The surface in question on human bone morphogenetic protein 15 (BMP15) is formed by a short helix, the loops beside it and several strands. It mixes aromatic and aliphatic side chains with polar and charged ones.

Target sequence: QADGISAEVTASSSKHSGPENNQCSLHPFQISFRQLGWDHWIIAPPFYTPNYCKGTCLRVLRDGLNSPNHAIIQNLINQLVDQSVPRPSCVPYKYVPISVLMIEANGSILYKEYEGMIAESCTCR

The starting design, a 90-residue minibinder: SSSVSSDGFSEENVELLIALMREIAEARLARLAEIAAMSQEEKEEAMEELAEEAQEKLDAFAEEVGDPDLVENAEQLLKLQQQIFWDVVQ

Predicted complex (target, then binder):
């Protein structure tokens, strides 16, 4: 079924329209430790950028998404076989840690690294 | 099918989530010196007690916001806060 040829596709290049990118991609986002009440323990940094993944897993998954073969197949099933099967989800793929300086109860300074705190890339899966 | 809206959470409920996180963090801060002075076994027991207290507040939050996805996010944030606080009280 090539219903995608209907002009709504739009295939047209309006894909970069609008302020939000409709394709699955990484979006910057910053949060402060003060907002969470953790600034009493975390001396530095005062905030960090966890980012997030947002967007649609399009009919053709972008090369940079590193999607697993299953997602490619699920996408095809949704488009060509049975639309009640959903498209893949846009989720983080690679993560990096943050390093923080904390103050211990006795006043000592502690350096800690917390893994999985920053989304570095997104995938459709 | 396309992804739905970018947020999915109401701004008011997100503010309640932030307030919840702050409330729990402040309660833990109030016990910091006490817990830091405990034996390792006593620290572990205190952390379990703190987790139970946080769960009670989370349950109240869940009832107030009525959004199970936001409640799950709150639960994950509390687990991270607990991990960080454990490192602080060593």
């Amino acid at each position: 079924q090539a219903d995608g040829i209907s002009a709504e596709v739009t295939a047209s290049s309006s894909k970069h329209s609008g302020p939000e990118n409709n394709q699955c991609s990484l979006h910057p986002f910053q949060i402060s430790f003060r907002q969470l009440g953790w600034d009493h323990w975390i001396i530095a940094p005062p905030f960090y950028t966890p980012n997030y993944c947002k967007g649609t897993c399009l009919r053709v998954l972008r090369d940079g998404l590193n999607s697993p073969n299953h997602a490619i197949i699920q996408n095809l099933i949704n488009q060509l076989v049975d639309q009640s099967v959903p498209r893949p989800s846009c989720v983080p793929y690679k993560y990096v840690p943050i390093s923080v300086l904390m103050i211990e109860a006795n006043g000592s300074i502690l350096y800690k690294e917390y893994e999985g705190m920053i989304a570095e890339s997104c995938t459709c899966r | 099918s396309s992804s739905v809206s970018s947020d999915g959470f109401s701004e008011e409920n997100v503010e309640l989530l932030i307030a919840l996180m702050r409330e729990i963090a402040e309660a833990r801060l109030a016990r910091l010196a006490e817990i830091a002075a405990m034996s390792q076994e006593e620290k572990e027991e205190a952390m379990e007690e703190l987790a139970e207290e946080a769960q009670e507040k989370l349950d109240a939050f869940a009832e107030e916001v009525g959004d199970p996805d936001l409640v799950e996010n709150a639960e994950q944030l509390l687990k991270l806060q607990q991990q960080i606080f454990w490192d602080v009280v060593q």

The structures and outcomes below are computed predictions, plausible but not verified by measurement. Each mutant is made from the current lead, the best design so far, and compared with it. The first lead is the starting design, which the model cannot place reliably on BMP15.

## Mutant 1

What does I18S/R22Y do, replacing two residues of the binder's first helix that have no defined target partners?

The modelled interaction probably gets weaker, and the starting design stays. Neither version settles into a reliable position, so contacts cannot explain the difference.

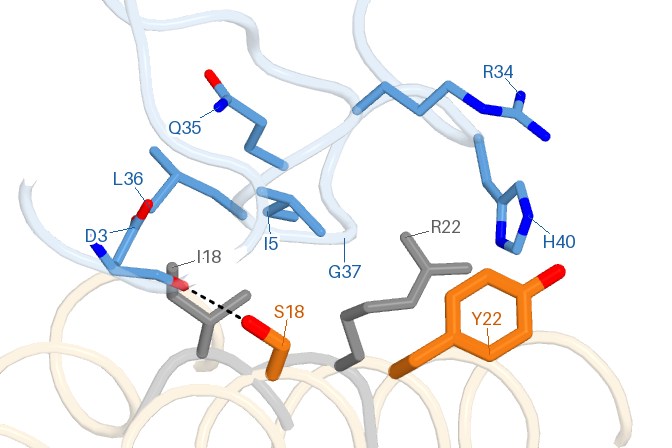
I18S/R22Y near target Arg34, Gln35, Leu36 and His40, with old side chains in gray, new ones in orange and target residues in blue. Here and below, any dashes link polar atoms that lie close in one sampled model; only those that persist from model to model count as bonds in the text.

## Mutant 2

S2N/S3G/S5Y/L32Q alters three serines in the binder's N-terminal loop and a leucine in helix 1, none with established contacts. What follows?

The modelled interaction gets far stronger, and this becomes the current lead. Binder Gly3 and Tyr5 form backbone-to-backbone hydrogen bonds with target Ser32 and Gln30, and Tyr5 also lies against target Pro28. The backbone of binder Asn2 bonds to target Gln35, while binder Gln32 hydrogen-bonds to target Trp41 and touches Ala105. Glycine's flexibility may help the loop align with the target backbone, but no change can be credited alone.

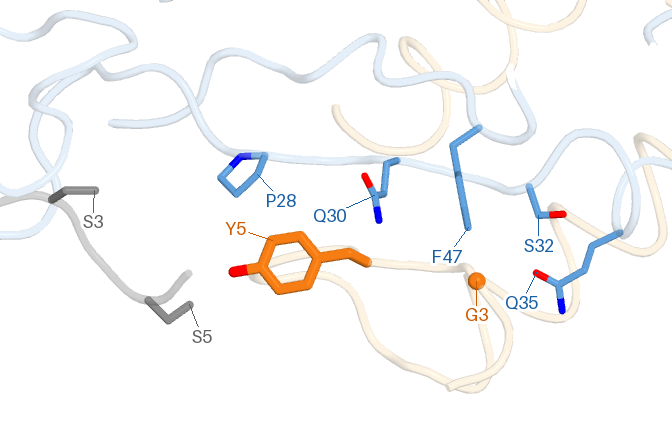
S5Y/S3G near target Pro28, Gln30 and Ser32, with the old binder laid onto the new pose.

## Mutant 3

Binder Tyr5 meets target Pro28 and Gln30, and binder Arg22 hydrogen-bonds to the target backbone at Arg34 and Gln35. Binder Leu29 rests on target His40 and Trp41, and binder Leu70 on target Phe29. How does Y5F/R22Y/L29N/L70I fare?

It is predicted to be severely damaging. The binder shifts: its Phe5 and Ile70 make little contact, its Tyr22 lies against target Gly37, and its Asn29 bonds to target His40 but leaves Trp41. Losing both the arginine's hydrogen bonds and the leucine's cover of the tryptophan may unseat helix 1.

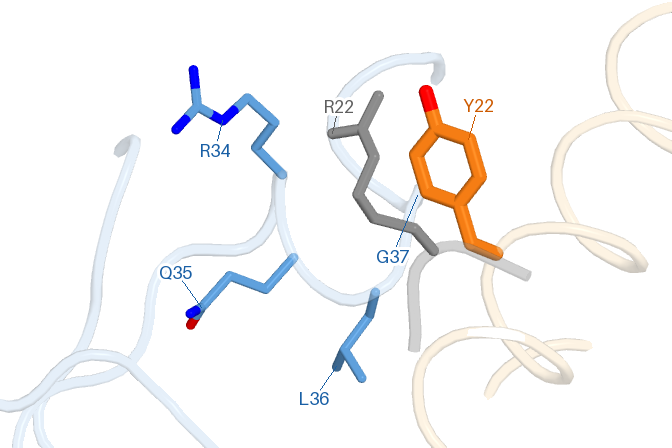
R22Y beside target Arg34, Gln35, Leu36 and Gly37.

## Mutant 4

In helix 3, binder Leu77 nestles among target Ile31, Trp38 and Tyr48, while binder Asp87 forms a salt bridge with target Lys112 and a hydrogen bond with Tyr114. What comes of L77V/D87W?

The modelled interaction gets much weaker, and the binder no longer has a reliable placement. Valine reaches less far than leucine and tryptophan cannot form the salt bridge, so either change could be responsible.

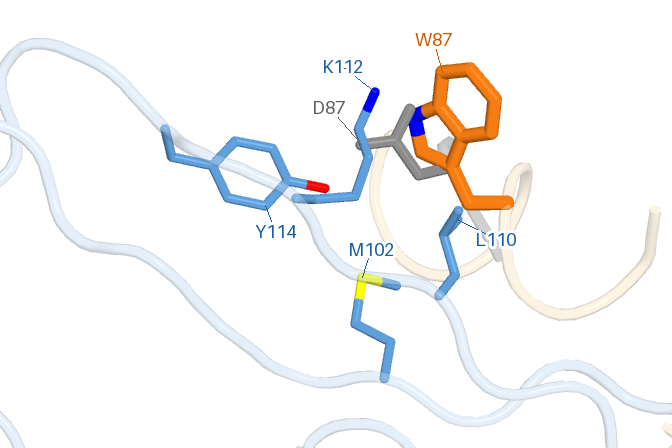
D87W with target Met102, Leu110, Lys112 and Tyr114.

## Mutant 5

What if that same leucine is replaced along with binder Glu72, which only grazes target Pro92, in E72V/L77M?

This pair is predicted to be very damaging. The binder moves, its Met77 meeting target Leu36 instead of the leucine's partners, and its Val72 finds no lasting contact. Together with mutant 4, this suggests that leucine's shape suits the hydrophobic site, though neither mutant isolates it.

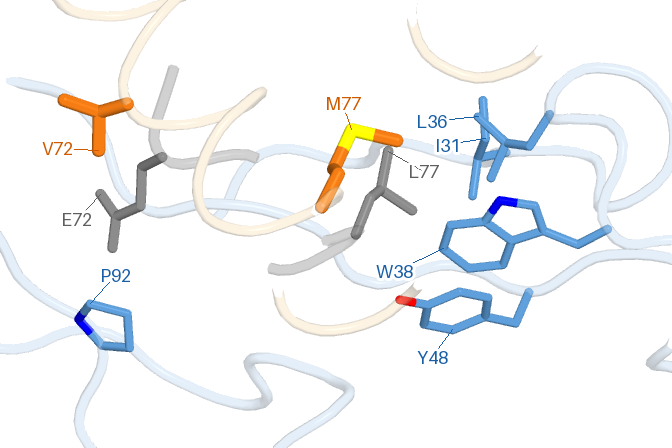
L77M/E72V with target Ile31, Leu36, Trp38, Tyr48 and Pro92.

## Mutant 6

Binder Val4 sits against target Ile31, and binder Gln32 contacts target Trp41 and Ala105. Where does V4S/Q32M lead?

The result is a far weaker modelled interaction. Binder Ser4 only brushes target Pro28, and binder Met32 keeps target Ala105 but loses the hydrogen bond to Trp41. Replacing valine with a small polar residue may loosen the loop, and the lost bond may contribute.

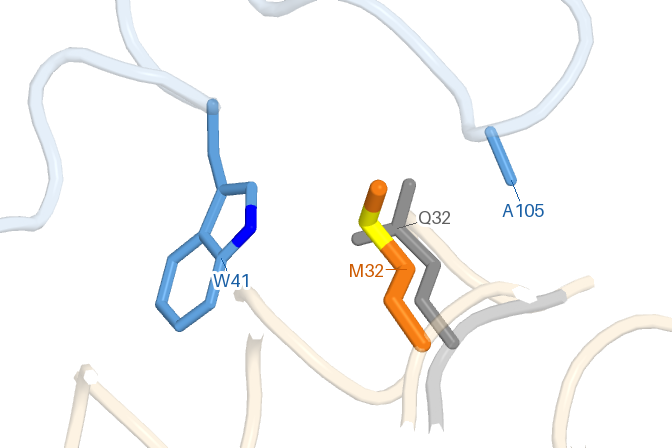
Q32M next to target Trp41 and Ala105.

## Mutant 7

Binder Ser6 touches target Phe29, while binder Gln76, in helix 3, skims target Pro50, Gly116 and Met117. What is the effect of S6A/Q76F?

It is predicted to be advantageous, and both changes enter the current lead. Binder Ala6 stays on target Phe29, and binder Phe76 reaches target Tyr95. Added nonpolar contact plausibly outweighs losses elsewhere, including the hydrogen bond from binder Gln81 to target Trp38.

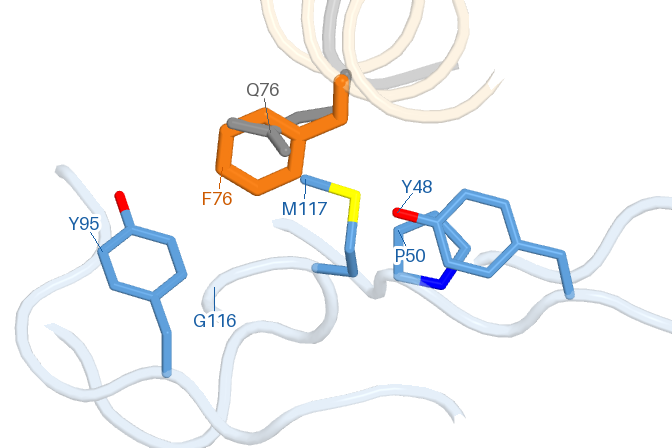
Q76F among target Tyr48, Pro50, Tyr95 and Met117.

## Mutant 8

Y5M/Q32L replaces the binder tyrosine lying on target Pro28 and the glutamine bonded to target Trp41. How does the design respond?

The pair is predicted to be tolerated, but is not carried forward. Binder Met5 keeps target Pro28 and the backbone bond to Gln30, while binder Leu32 touches target Ala105 without bonding to Trp41. Apparently neither the tyrosine ring nor the glutamine's bond is essential, which casts more suspicion on V4S in mutant 6.

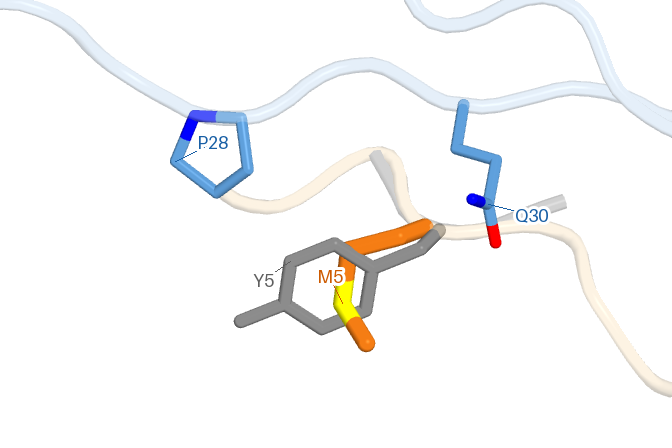
Y5M beside target Pro28 and Gln30.

## Mutant 9

Binder Arg22 bonds to the backbone of the target helix, binder Arg28 and Phe85 touch target Trp41, and binder Asn73 touches target Phe29. What does R22T/R28M/N73F/F85Y bring?

The modelled interaction gets weaker. Binder Met28 and Tyr85 retain target Trp41, and binder Phe73 adds target Pro50, but binder Thr22 merely touches target Leu36. Threonine is probably too short to replace the arginine's hydrogen bonds. Binder Phe76 also leaves target Tyr95, so the cost may be shared.

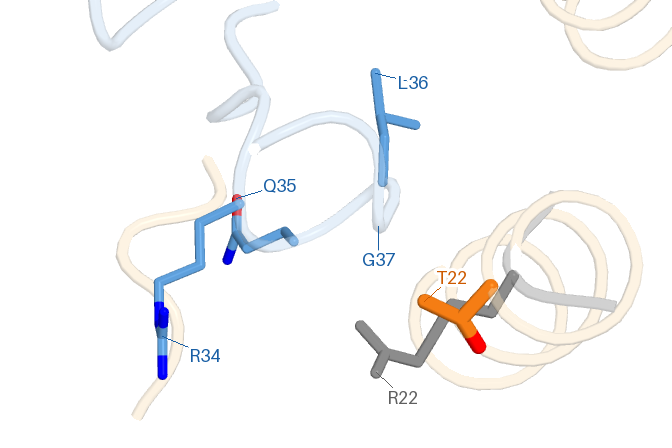
R22T with target Arg34, Gln35, Leu36 and Gly37.

## Mutant 10

In helix 3, binder Asn73 lies against target Phe29, whereas binder Leu78 has no regular partner. What happens with N73I/L78I?

A slightly stronger modelled interaction makes this the current lead. Binder Ile73 contacts both target Phe29 and Tyr52, and binder Ile78 stays off the interface. A nonpolar side chain likely suits those aromatic rings better than an amide does, although an indirect effect of L78I remains possible.

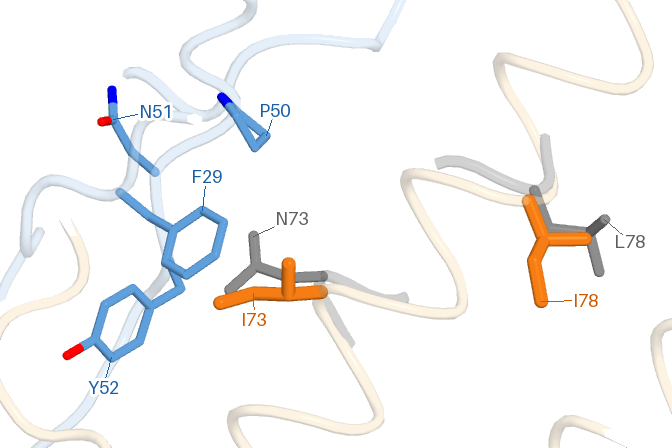
N73I/L78I with target Phe29, Pro50, Asn51 and Tyr52.

## Mutant 11

What should be expected of A6L/E15Y, given that binder Ala6 rests on target Phe29 and binder Glu15, in helix 1, makes no lasting contact?

The combination is predicted to be damaging. Binder Leu6 hardly reaches target Phe29, binder Phe9 loses that ring, and binder Tyr15 gains no partner. The bulkier leucine may force the loop to rearrange.

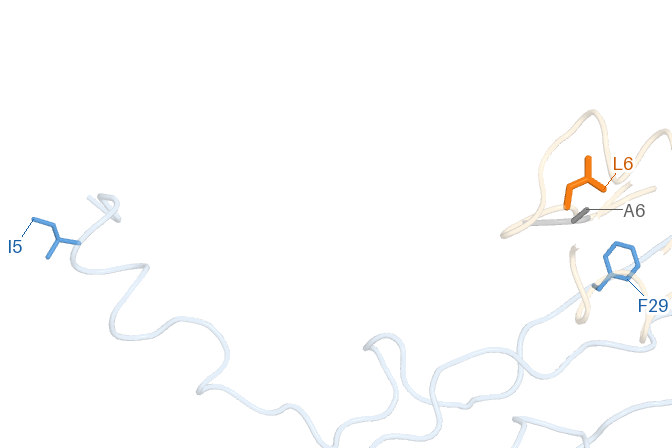
A6L near target Ile5 and Phe29.

## Mutant 12

Binder Leu80 sits among target Trp38, Tyr48, Ile98, Tyr114 and Met117, and binder Gln83 also touches Tyr114 of the target. Binder Arg22 bonds to the target helix, while binder Glu11 has no steady partner. How does E11K/R22N/L80V/Q83I turn out?

The modelled interaction becomes far weaker, leaving no dependable placement from which to read contacts. Valine may underfill the hydrophobic pocket and asparagine may fall short of the target backbone, but their effects cannot be separated from those of the other changes.

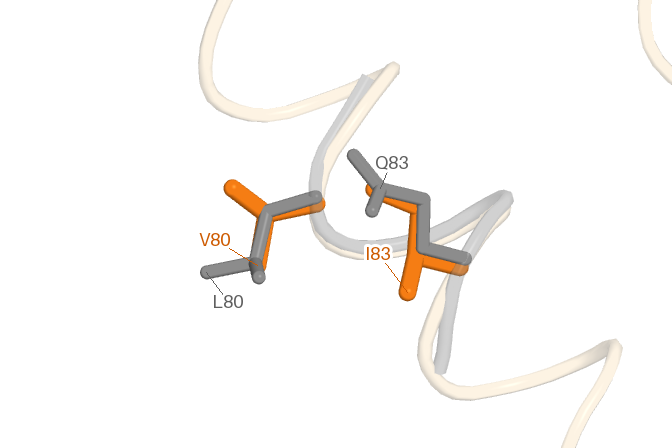
L80V/Q83I, with the old binder laid onto the new pose.

## Mutant 13

Y5D/E11Q puts a charge where binder Tyr5 meets target Pro28 and Gln30, and removes one from the unengaged binder Glu11. What is the result?

The modelled interaction is about unchanged, and the current lead stays. Binder Asp5 gives up target Pro28 but keeps the backbone bond with Gln30, again suggesting that this side chain matters little.

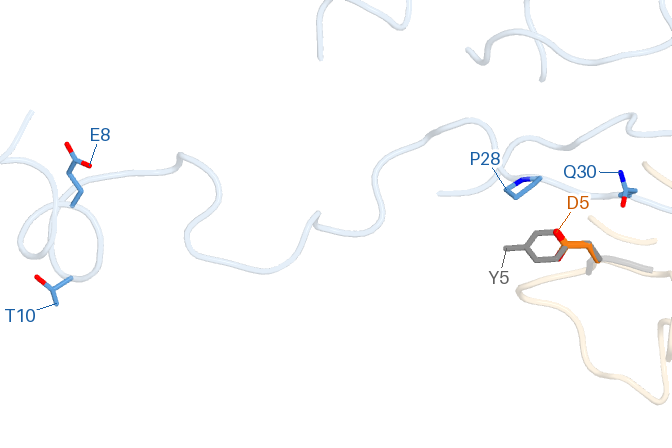
Y5D with target Glu8, Thr10, Pro28 and Gln30.

## Mutant 14

Binder Met21, in helix 1, touches target Leu36. Binder Asp69, in helix 3, lies against target Tyr52 and forms a salt bridge with Lys54. What does M21Y/D69E do?

These changes are predicted to be damaging. Binder Tyr21 adds contact with target Trp38, but binder Glu69, though keeping its neighbours, loses the salt bridge. The extra methylene may misplace the charge, or the tyrosine's bulk may disturb the fit, since binder Gly3 and Val4 lose contacts too.

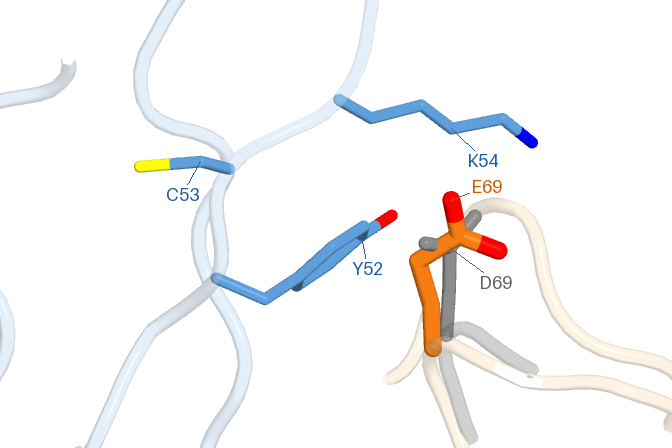
D69E beside target Tyr52, Cys53 and Lys54.

## Mutant 15

Along helix 3, binder Lys79 leans on target Met117 and binder Gln83 on target Tyr114. How does K79A/Q83M compare?

The modelled interaction gets slightly weaker. Binder Met83 reaches both target residues, while binder Ala79 reaches neither. The methionine perhaps does not quite compensate for the lysine's long aliphatic stem.

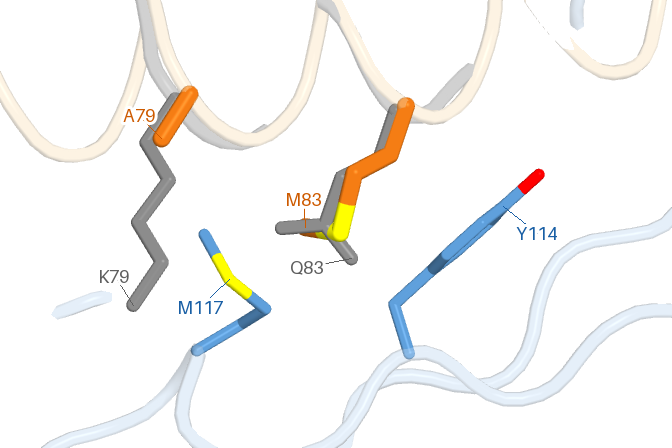
Q83M/K79A with target Tyr114 and Met117.

## Mutant 16

Binder Tyr5 contacts target Pro28 and Gln30, binder Gly8 grazes target Tyr52 and Lys54, binder Glu15 is unengaged, and binder Leu29 covers target His40 and Trp41. What about Y5Q/G8M/E15K/L29F?

The set is predicted to be damaging. Binder Met8 meets target His27 and Tyr52, binder Phe29 keeps the leucine's partners, and binder Lys15 stays free. However, binder positions 3, 4 and 5 lose their backbone bonds to the target. Replacing the flexible glycine may redirect the loop.

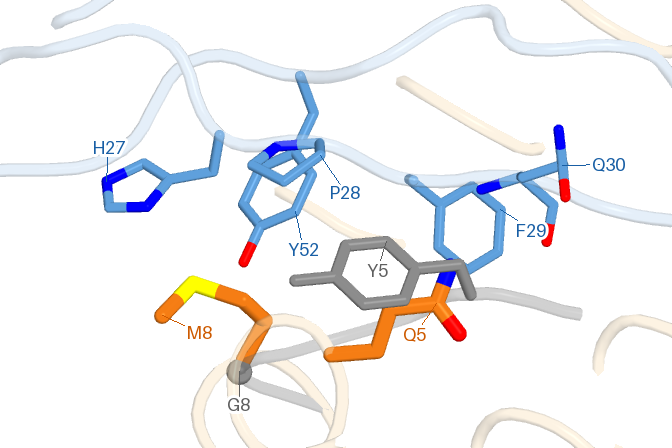
Y5Q/G8M near target His27, Pro28, Gln30 and Tyr52, with the old binder laid onto the new pose.

## Mutant 17

Binder Asn2 brushes target Gln35, binder Tyr5 and Ala6 lie along target Pro28 to Gln30, and binder Phe76 touches target Tyr95 and Met117. What comes of N2S/Y5S/A6S/F76Q?

It is predicted to be tolerated, without displacing the current lead. None of the new serines holds a contact, and binder Gln76 hydrogen-bonds to the backbone of target Gly116. That bond and new contacts from the helices may offset the loop's losses, but the contacts do not fully explain the result.

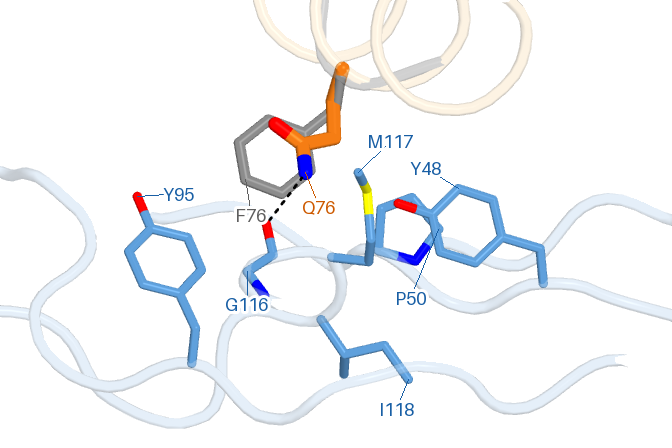
F76Q among target Pro50, Tyr95, Gly116 and Met117.

## Mutant 18

In the binder's loop, Ser1 makes glancing contact with target Gln35, and Phe9 rests against target Phe29 and Tyr52. What does S1G/F9L change?

The modelled interaction stays much the same, and the changes are not kept. Binder Gly1 has no lasting partner, while binder Leu9 holds both target rings, suggesting that a nonpolar side chain here need not be aromatic.

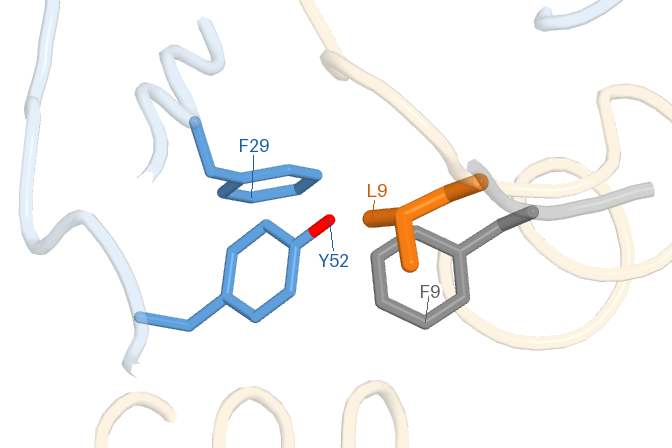
F9L against target Phe29 and Tyr52.

## What BMP15 wants from a binder

The best design overall is mutant 10, which carries S2N/S3G/S5Y/S6A/L32Q/N73I/Q76F/L78I and has a far stronger modelled interaction than the start.

Its sequence: SNGVYADGFSEENVELLIALMREIAEARLARQAEIAAMSQEEKEEAMEELAEEAQEKLDAFAEEVGDPDLVEIAEFLIKLQQQIFWDVVQ

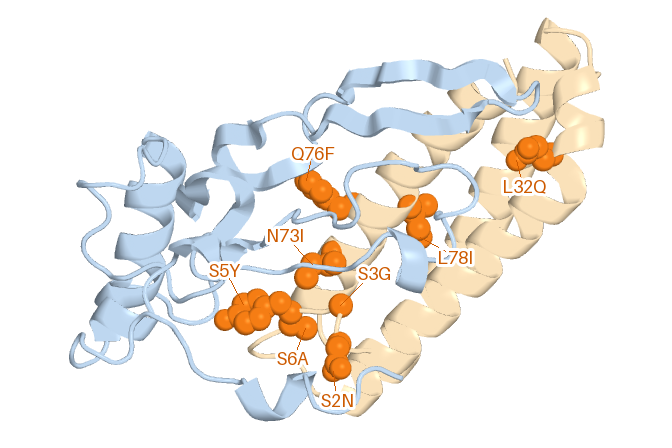
The whole final complex, with the target in pale blue, the binder in pale orange and side chains that differ from the start as orange spheres.

The predictions favor a hydrophobic face on binder helix 3, where Leu77, Leu80 and Ile84 together cover the patch around target Trp38, Tyr48 and Tyr114. They modestly favor isoleucine at binder position 73, against target Phe29 and Tyr52, rings that accept either phenylalanine or leucine at binder position 9. Phenylalanine suits binder position 76, though glutamine can serve. Binder Ala25, Arg28, Leu29, Phe85 and Val88 surround target Trp41.

The favored polar contacts run from binder Arg22 to the target backbone at Arg34 and Gln35, and from binder Asp69 and Asp87 to target Lys54 and Lys112, respectively. In the best design, the binder's loop follows the target backbone with glycine at position 3, valine at 4 and small residues at 6 and 8, while position 5 accepts varied side chains.

The predictions argue against replacing binder Arg22 or Leu77, shortening Leu80, disturbing either salt bridge, or adding bulk at positions 6 and 8. Because every mutant combined changes, each of these preferences is an inference.